# Reading an antibody interface on a transposase helix-turn-helix protein

Our starting design is an antibody Fv, with a heavy chain (HC) and a light chain (LC), seated against a largely helical surface. Its target is a transposase putative helix-turn-helix domain-containing protein from Actinomycetes.

Target sequence: MLTGRRFQVEFTDEQAGYAEQVGAACRAVWNTGLEQRREYRRRGAWMSYGPQAHELAEAKAEQAWLKDVPGHCLQQTLMDLAKACREHGTFAVR

Starting design: VH: QVQLVQSGAEVKKPGASVKVSCKASGYTFTLYSHHWVRQAPGQGLEWMGRINLFFDFIKYAPRLQDRVTMTRDTSTSTVYMELSSLRSEDTAVYYCARSFFGSIDYWGQGTTVTVSS VL: DVVMTQSPLSLPVTLGQPASISCKSSQSLVLSDGTNLLNWFQQRPGQSPRRLIYEGSKRDSGVPDRFSGSGSGTDFTLKISRVEAEDVGVYYCMQYRQAPPTFGQGTRLEIK

Folding the sequences together gives this model.
């Protein structure tokens, strides 16, 4: 029985394609950012969110696969990565 | 250990082109940006451009963008800078450098390019 | 472009004495999280530059603790607490907050 205050959102084929693009972009940012953090940690340093987000903003302006993805989604991905590395250790994060 | 090894010195005439190579080792090449920075005799450092390998884009210094081309070969971990229409004022030591989130942390040994008539 | 201004441009120092180099930017270099996007480099005679300081104040690996960076926003300082003979060279600040990254003119440190 439907509770009346919540509706299922249905995506058009175009909206579903965009959602997949956003997900793929966030996953790429996570994987690349994690590898960069691992490299920094191996040399005895710690990479913070600020510098990563700054370089991401520059890349977003130049790359078609990032250009239309909402910036706050990509920034949130880097913030979540920073939190995971802080909480679990950079080499334990997947 | 991080190394950036550049190609040897070049002597060129005005109007020619020069292509300088920079071979990287000791790190994951595609996770970094690589810059070219030049230094004329007795002068300071001038940024020429960078290639960002993990987001796959290139930025050139506006003053040089019509004459400079940067390329890479990921199979040999090598970046290249080509400067065309050389002038005597292009005489300089040309450095490659890598950066980690904008911060340049390692430099090549430099390549002297002399442009003389 | 962000203009980076160093002072002094020439800095003669007696061995064992402190040295201080100023770098001022035409625009703020601080991010919202407090990080300053400024490097300091040392270039010894005949050598390529070497990073000393990143993020305005963080000492790079292998850099002696007599080197320190301070400042925020538009005003930055590199200090050498006790100058040694090996410190002779030119010191550059570089901003990487905005493209294109830009360098100061350099400060030539000499032993008098």
């Amino acid at each position: 029985m439907l509770t009346g205050r919540r509706f299922q959102v249905e995506f058009t084929d175009e909206q579903a394609g965009y959602a997949e693009q956003v997900g793929a972009a966030c996953r790429a940012v996570w994987n690349t950012g994690l590898e960069q953090r691992r490299e920094y940690r191996r040399r005895g340093a710690w990479m913070s969110y600020g510098p990563q987000a700054h370089e991401l903003a520059e890349a977003k302006a130049e790359q078609a696969w990032l250009k239309d993805v909402p910036g706050h989604c990509l920034q949130q991905t880097l913030m979540d990565l920073a939190k995971a590395c802080r909480e679990h250790g950079t080499f334990a994060v997947r | 250990q991080v190394q950036l090894v550049q190609s040897g010195a070049e002597v060129k005439k005005p109007g020619a082109s020069v292509k300088v190579s920079c071979k990287a080792s000791g790190y994951t090449f595609t996770l970094y940006s690589h810059h070219w920075v030049r230094q004329a005799p007795g002068q300071g450092l001038e940024w020429m451009g960078r290639i960002n390998l993990f987001f796959d884009f290139i930025k050139y210094a506006p003053r040089l963008q019509d004459r400079v081309t940067m390329t890479r070969d990921t199979s040999t971990s090598t970046v290249y800078m080509e400067l065309s229409s050389l002038r005597s004022e292009d005489t300089a030591v040309y450095y490659c450098a890598r950066s980690f989130f904008g911060s340049i942390d390692y430099w090549g040994q430099g390549t002297t390019v002399t442009v003389s008539s | 472009d962000v203009v980076m201004t160093q002072s002094p441009l020439s800095l003669p120092v007696t061995l064992g004495q402190p040295a201080s180099i100023s770098c001022k930017s035409s625009q703020s270099l601080v991010l919202s999280d407090g990080t300053n996007l400024l490097n300091w480099f040392q270039q010894r005679p005949g050598q390529s530059p070497r990073r000393l300081i990143y993020e305005g104040s963080k000492r790079d690996s292998g850099v002696p603790d007599r080197f320190s960076g301070s400042g925020s926003g538009t005003d930055f300082t590199l200090k050498i607490s006790r100058v040694e003979a090996e410190d002779v060279g030119v010191y550059y600040c570089m901003q990487y907050r905005q493209a294109p990254p830009t360098f100061g003119q350099g400060t030539r440190l000499e032993i008098k």

Every structure and every effect on binding here is computed, not measured. Numbering runs sequentially along each chain. Antibody residues carry HC or LC, and untagged residues belong to the target.

How does the antibody sit? CDR-H1 lies along Glu35, Gln36 and Glu39. In CDR-H2, HC Phe55 rests against Leu56, Ala59, Trp65 and Leu66, while HC Arg50 and HC Lys59 form salt bridges with Glu58 and Glu62, respectively. In CDR-H3, HC Phe100 and HC Phe101 cover the surface around Gln36 and Met47. The light chain gathers mainly around Gly50, Pro51 and His54.

Each trial is compared with the reference, the best design so far, which at first is the starting design.

## Trial 1: LC position 97

Can a variant with leucine in place of LC Arg97 out-bind the reference?

Result: No, it is predicted to tie. Both residues lie against His54 and hydrogen-bond to it through the CDR-L3 backbone, which needs no positive charge. Elsewhere, LC Leu31 gains Pro51 and HC Tyr32 loses Glu39. We keep the arginine.

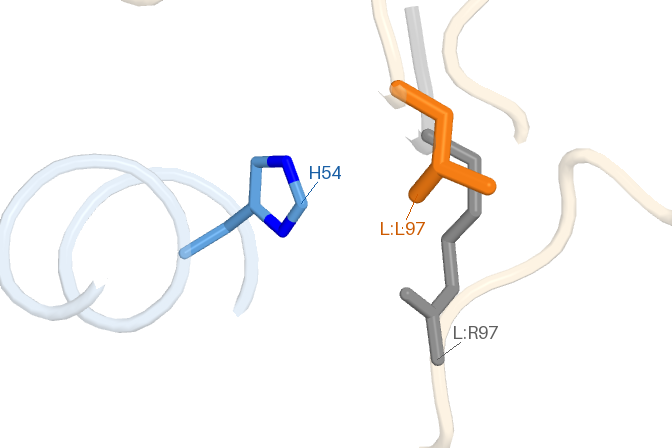
Leucine in place of LC Arg97 beside His54, with the old side chain gray, the new one orange and the target's residues blue. Throughout, dashed lines are the polar contacts of just the one model drawn; the text follows the consensus of the predictions, so the two can differ.

## Trial 2: HC positions 31, 33, 50 and 55

Take tyrosine in place of HC Leu31, valine in place of HC Ser33, leucine in place of HC Arg50 and methionine in place of HC Phe55. Is their effect on predicted affinity enhancing, neutral or detrimental?

Result: Detrimental, by prediction. The variant cannot be placed reliably, so its contacts are unknown. Valine and leucine cannot reproduce the side-chain hydrogen bond to Glu55 and the salt bridge to Glu58, and the ring beside Trp65 is gone. Any of the mutations could contribute, and none is kept.

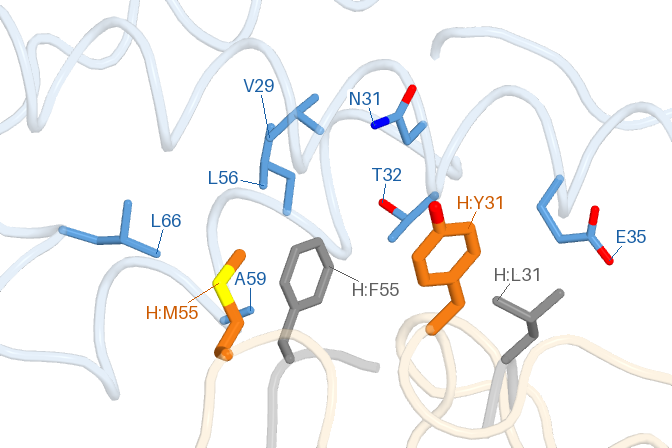
Methionine in place of HC Phe55 and tyrosine in place of HC Leu31, with Thr32, Glu35, Leu56, Ala59 and Leu66.

## Trial 3: HC position 31

Does valine in place of HC Leu31 make this antibody a weaker binder?

Result: No, predicted binding is about unchanged. Like leucine, valine touches Glu35 and keeps the CDR-H1 backbone hydrogen bond to Gln36. It also nestles against Thr32 and Gln36, so a shorter aliphatic side chain seems to fit without offering an advantage. Leucine stays.

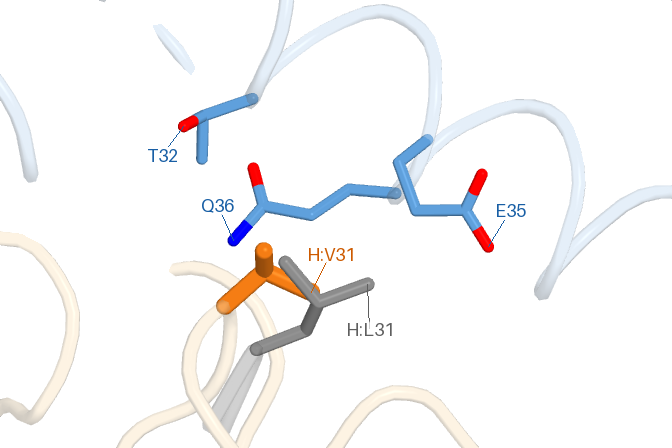
Valine in place of HC Leu31, with Thr32, Glu35 and Gln36.

## Trial 4: LC position 37

Does a variant with histidine in place of LC Leu37 bind more tightly than the reference?

Result: No, modelled binding is essentially unchanged. In CDR-L1, histidine preserves leucine's contact with His54 and also reaches Pro51. Meanwhile, Arg43 loses both its salt bridge with LC Asp60 and its unfavorable closeness to LC Arg51, changes that may offset each other. The reference stands.

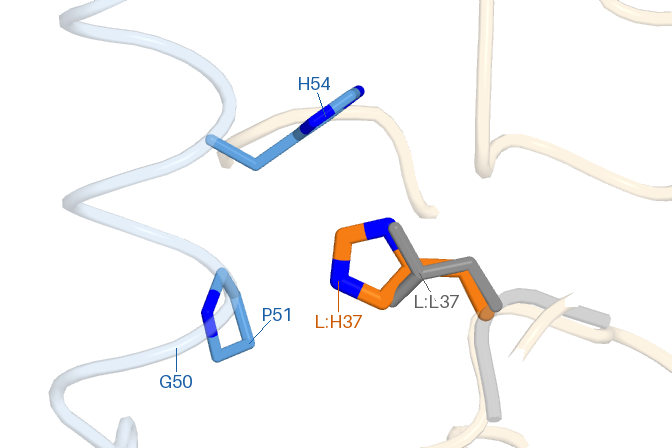
Histidine in place of LC Leu37, with Gly50, Pro51 and His54.

## Trial 5: HC positions 57, 58 and 103, LC position 35

Suppose we build a variant with tryptophan in place of HC Phe57, threonine in place of HC Ile58, glutamate in place of HC Ser103 and tyrosine in place of LC Thr35. Would it beat the reference?

Result: Probably not; they are predicted to be even. HC Trp57 keeps Glu62 and Gln63 but loses Ala59, and HC position 58 makes no lasting contact either way. HC Glu103 adds a hydrogen bond to Tyr40. LC Tyr35 spreads from Pro51 onto Ser48 and Gly50, while LC Asp33 loses its bond to the Gly50 backbone. Gains and losses may balance, and nothing is carried forward.

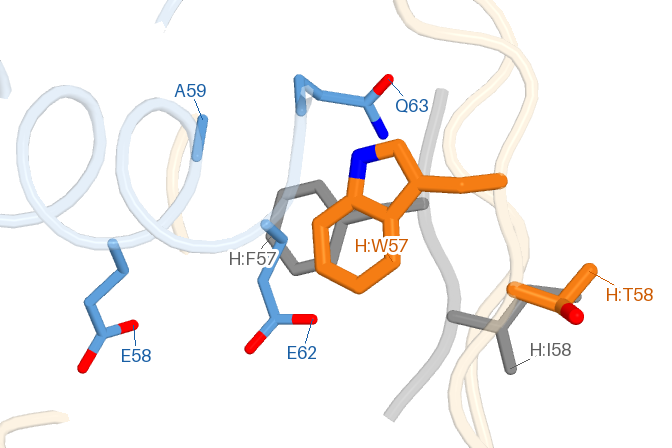
Tryptophan in place of HC Phe57 and threonine in place of HC Ile58, with Glu58, Ala59, Glu62 and Gln63.

## Trial 6: HC position 55

Briefly, what does valine in place of HC Phe55 do to binding?

Result: It impairs predicted binding. No dependable pose emerges, but this time only one mutation is involved. Phenylalanine spans the hydrophobic patch of Leu56, Ala59, Trp65 and Leu66, and valine, though also nonpolar, is probably too short to cover it. The mutation is dropped.

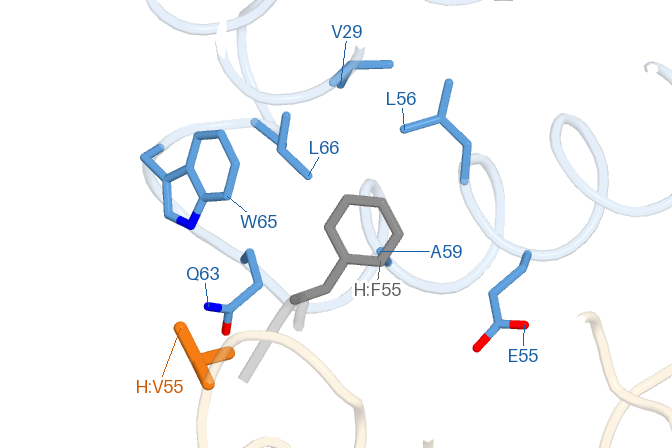
Valine in place of HC Phe55, laid onto the reference's pose, with Leu56, Ala59, Trp65 and Leu66.

## Trial 7: LC position 97

Can a variant with lysine in place of LC Arg97 out-bind the reference?

Result: No, the prediction is a tie. Lysine retains the backbone hydrogen bond to His54 but gives up arginine's packing there, and HC Phe55 loses touch with Trp65. As with leucine, the backbone seems to matter more than the side chain. The reference is unchanged.

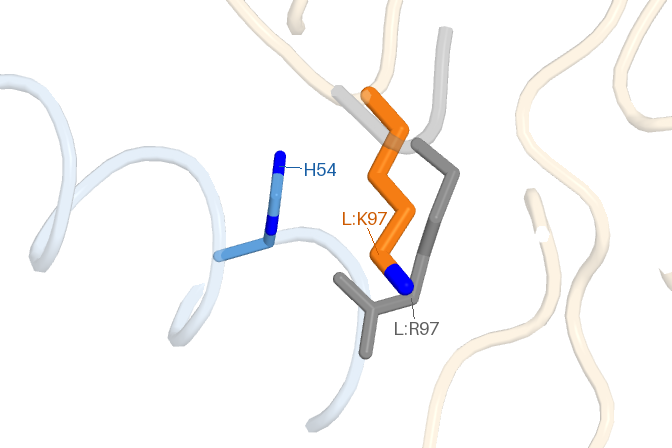
Lysine in place of LC Arg97, beside His54.

## Trial 8: HC positions 31 and 57, LC positions 31 and 97

Consider methionine in place of HC Leu31, serine in place of HC Phe57, glycine in place of LC Leu31 and glutamine in place of LC Arg97. Would you classify the combination as enhancing, neutral or detrimental?

Result: Detrimental to computed affinity. The pose is too uncertain to read. Serine removes the ring that lies over Ala59, Glu62 and Gln63, and glycine removes the side chain against Gly50 and His54. Lost packing is a plausible cause, but we cannot single out a mutation. All are set aside.

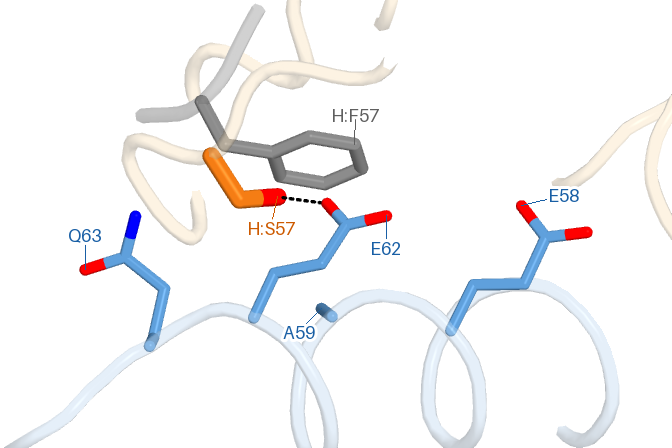
Serine in place of HC Phe57, with Glu58, Ala59, Glu62 and Gln63.

## Trial 9: HC positions 55 and 103, LC positions 35 and 96

Now take leucine in place of HC Phe55, glutamate in place of HC Ser103, tyrosine in place of LC Thr35 and arginine in place of LC Tyr96. Do they make a weaker binder?

Result: Yes, it is predicted to be weaker, and its placement is unresolved. HC Glu103 and LC Tyr35 also appear in the tie of trial 5, so suspicion falls on losing the ring at the hydrophobic patch, or on adding charge where LC Tyr96 grazes His54. This trial cannot separate them, and the reference stays.

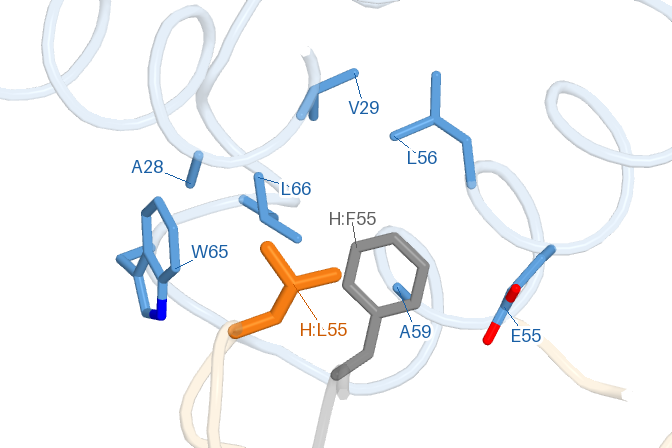
Leucine in place of HC Phe55, with Val29, Leu56, Ala59, Trp65 and Leu66.

## Trial 10: HC position 59

With asparagine in place of HC Lys59, does the antibody bind more tightly than the reference?

Result: No, computed binding is essentially the same. The shorter, neutral asparagine gives up the salt bridge and only brushes Glu62, while HC Phe55 loses Trp65. The bridge apparently contributes little, as often happens when water competes for the charges. Lysine is retained.

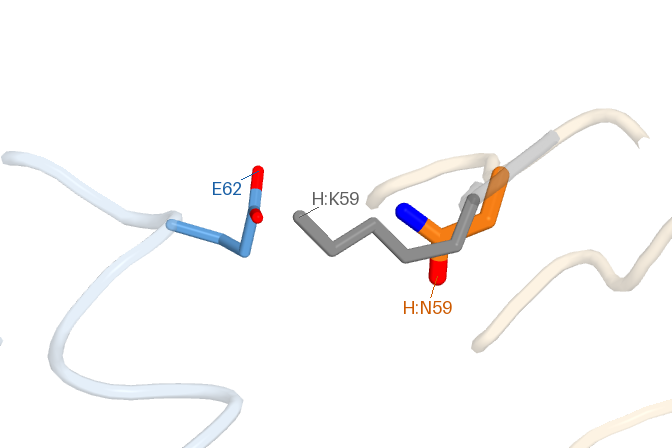
Asparagine in place of HC Lys59, beside Glu62.

## Trial 11: HC position 33

If a variant with threonine in place of HC Ser33 were built, would it beat the reference?

Result: Probably not; they are expected to be even. Threonine keeps a hydroxyl yet loses serine's hydrogen bond, scarcely reaching Glu55. The salt bridge between LC Asp60 and Arg43 also goes, so neither interaction appears essential. Serine stays.

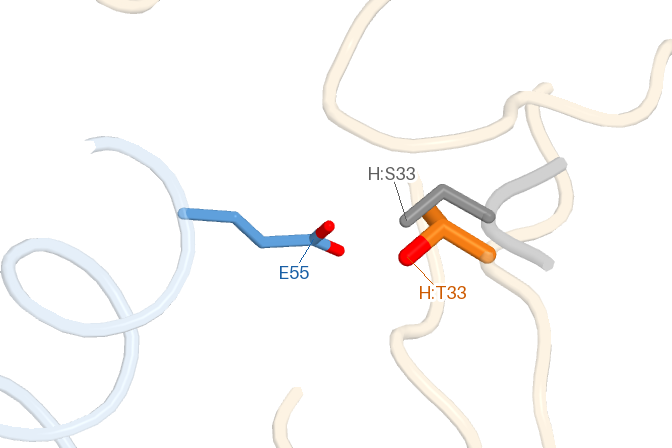
Threonine in place of HC Ser33, beside Glu55.

## Trial 12: HC position 55

In short, what does tyrosine in place of HC Phe55 do to binding?

Result: It greatly improves predicted binding. The ring still covers Leu56, Ala59 and Trp65, though no longer Leu66, and the backbone bond to Gln63 persists. Elsewhere, HC Leu31 gains Glu39, LC Thr35 leaves Pro51, and Arg43 loses both its bridge to HC Asp105 and its proximity to LC Arg51.

An aromatic ring with a polar tip may suit a hydrophobic patch with polar borders. Still, no new hydrogen bond appears, and the contacts do not explain so large a gain. This variant becomes the reference.

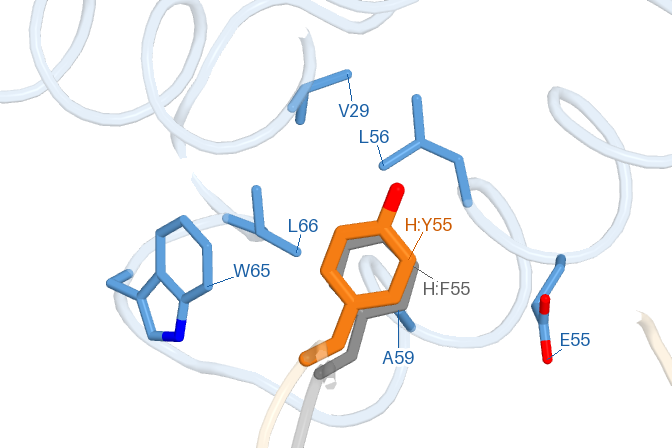
Tyrosine in place of HC Phe55, with Val29, Glu55, Leu56, Ala59, Trp65 and Leu66.

## Trial 13: HC position 101

Can a variant with arginine in place of HC Phe101 out-bind the reference?

Result: No, it is predicted to fall short. Arginine keeps Met47 and Pro51 and gains packing and a hydrogen bond at Tyr40, but leaves Gln36, Gln52 and Glu55. The new bond probably cannot repay the lost packing and the cost of drawing a charge out of water. We do not keep it.

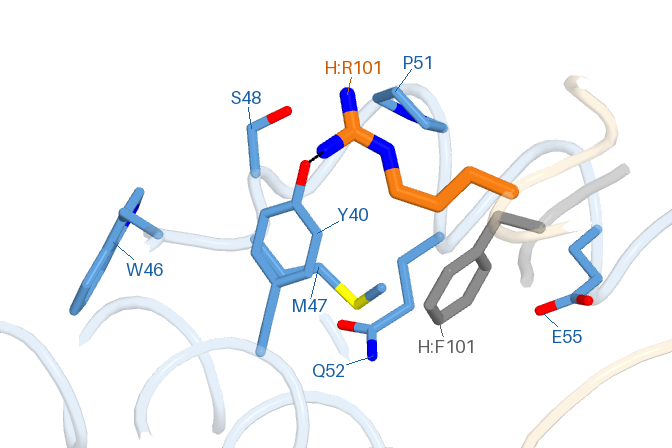
Arginine in place of HC Phe101, with Tyr40, Met47, Pro51, Gln52 and Glu55.

## Trial 14: HC position 31

How would you classify tyrosine in place of HC Leu31: enhancing, neutral or detrimental?

Result: Detrimental to predicted affinity. Leucine meets Glu35 and Glu39, whereas tyrosine meets only Glu35. HC Phe54 also loses Gln36 and Glu55, and HC Phe100 loses Met47. New contacts, including a salt bridge from HC Arg98 to Glu39, evidently do not compensate. Since valine is tolerated in trial 3, the ring's bulk may be unsettling its neighbors. Leucine remains.

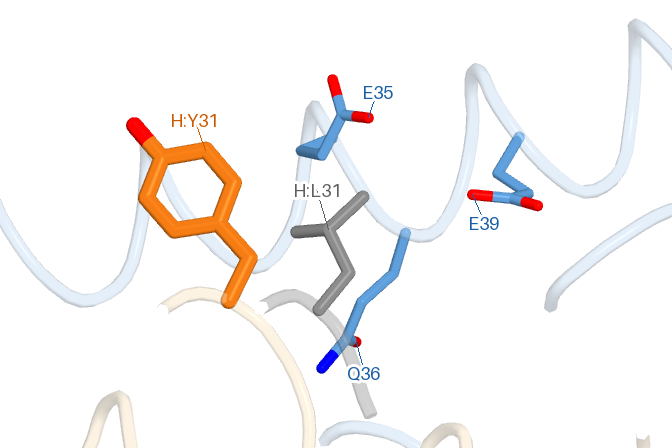
Tyrosine in place of HC Leu31, with Glu35, Gln36 and Glu39.

## Trial 15: HC position 54

Does proline in place of HC Phe54 make the antibody a weaker binder?

Result: No, it is predicted to be a far stronger one. Phenylalanine presses against Thr32, Gln36 and Glu55, which proline merely skims. Its neighbors gain, however: HC Tyr55 reaches Glu55 and HC Phe57 reaches Glu58. Proline may steady CDR-H2 by restricting its backbone, or the smaller residue may let the loop settle closer. This is the new reference.

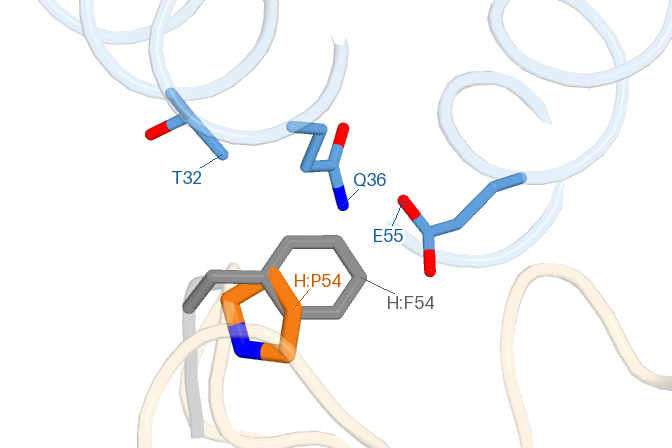
Proline in place of HC Phe54, with Thr32, Gln36 and Glu55.

## Trial 16: HC positions 100 and 101, LC positions 97 and 99

Take leucine in place of both HC Phe100 and HC Phe101, isoleucine in place of LC Arg97 and threonine in place of LC Ala99. Does this variant bind more tightly than the reference?

Result: Yes, modelled binding is tighter. HC Leu100 keeps Glu39 and Tyr40 while releasing Gln36 and Met47. HC Leu101 preserves all of phenylalanine's partners, so a ring seems unnecessary there. LC Ile97 keeps only the backbone bond to His54, and LC Thr99 hydrogen-bonds to Glu58, which alanine hardly reaches. Among other shifts, HC Tyr55 regains Leu66 and HC Phe57 loses Gln63. No mutation can take the credit alone, and all enter the reference together.

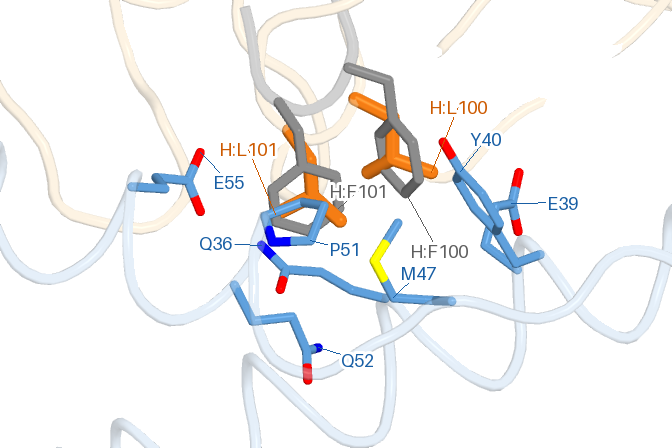
Leucine in place of both HC Phe100 and HC Phe101, with Gln36, Glu39, Tyr40, Met47, Pro51, Gln52 and Glu55.

## Trial 17: LC position 37

Assuming we build a variant with phenylalanine in place of LC Leu37, would it beat the reference?

Result: Probably not; predicted binding is even. Like histidine in trial 4, the ring keeps His54 and adds Pro51. There seems to be room for it but little to gain, so leucine stays.

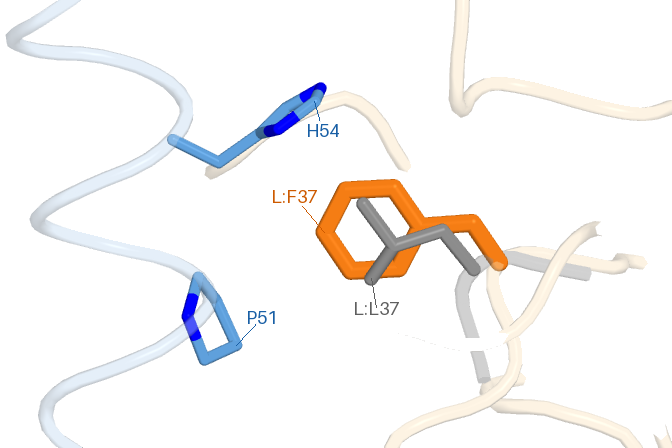
Phenylalanine in place of LC Leu37, with Pro51 and His54.

## Trial 18: HC position 57

Briefly, what does tyrosine in place of HC Phe57 do to binding?

Result: It has no appreciable predicted effect. Both rings lie along Glu58, Ala59 and Glu62, and tyrosine adds a hydrogen bond to Glu58. That bond may simply replace one with water. We keep phenylalanine.

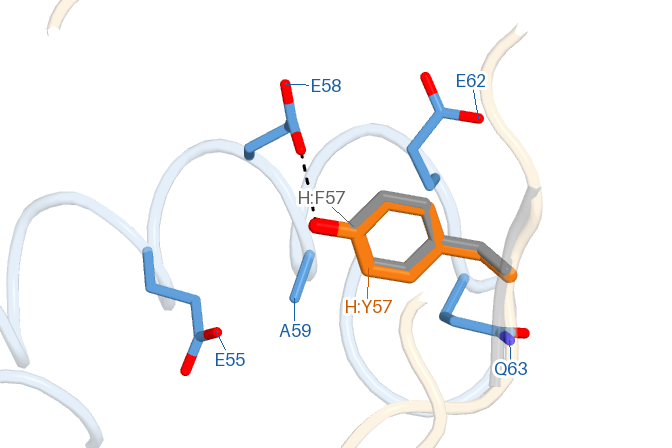
Tyrosine in place of HC Phe57, with Glu58, Ala59 and Glu62.

## What does this target want?

The best design overall comes from trial 16 and is predicted to bind far better than the start. It differs by HC Pro54, HC Tyr55, HC Leu100, HC Leu101, LC Ile97 and LC Thr99, and its interface is modelled with confidence.

Final design: VH: QVQLVQSGAEVKKPGASVKVSCKASGYTFTLYSHHWVRQAPGQGLEWMGRINLPYDFIKYAPRLQDRVTMTRDTSTSTVYMELSSLRSEDTAVYYCARSLLGSIDYWGQGTTVTVSS VL: DVVMTQSPLSLPVTLGQPASISCKSSQSLVLSDGTNLLNWFQQRPGQSPRRLIYEGSKRDSGVPDRFSGSGSGTDFTLKISRVEAEDVGVYYCMQYIQTPPTFGQGTRLEIK

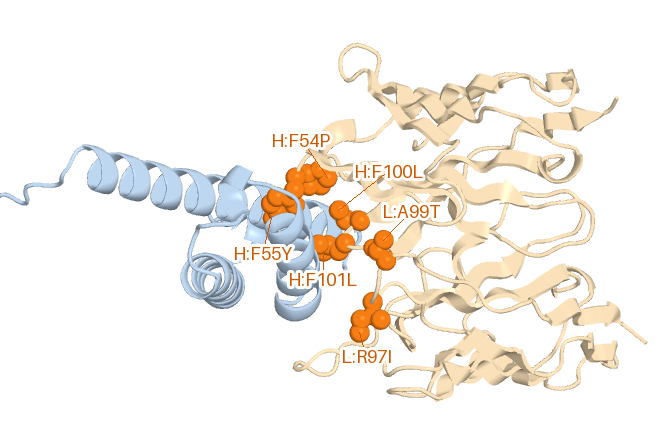
The whole final complex, with the target pale blue, the antibody pale orange and the side chains that differ from the start as orange spheres.

The predictions favor, above all, tyrosine at HC position 55, covering the patch of Leu56, Ala59, Trp65 and Leu66, with compact proline beside it at HC position 54. At HC position 57, phenylalanine and tyrosine serve equally along Glu58, Ala59 and Glu62. A modest aliphatic residue suits HC position 31, beside Glu35.

They also favor nonpolar side chains at HC positions 100 and 101, against Tyr40, Met47 and Pro51. Leucines do well there in a combination that includes LC Thr99, a hydrogen-bond partner for Glu58. Around His54, LC positions 37 and 97 accept several side chains, with the latter keeping its backbone bond. Polar partners line the acidic helix, including HC Asn52 at Glu55 and HC Arg50 at Glu58, though neither is tested alone.

What should we avoid? The predictions argue against a small side chain such as valine at HC position 55, arginine at HC position 101 and a bulky ring at HC position 31. They favor preserving the packing of the heavy-chain loops over trading it for an extra hydrogen bond or salt bridge.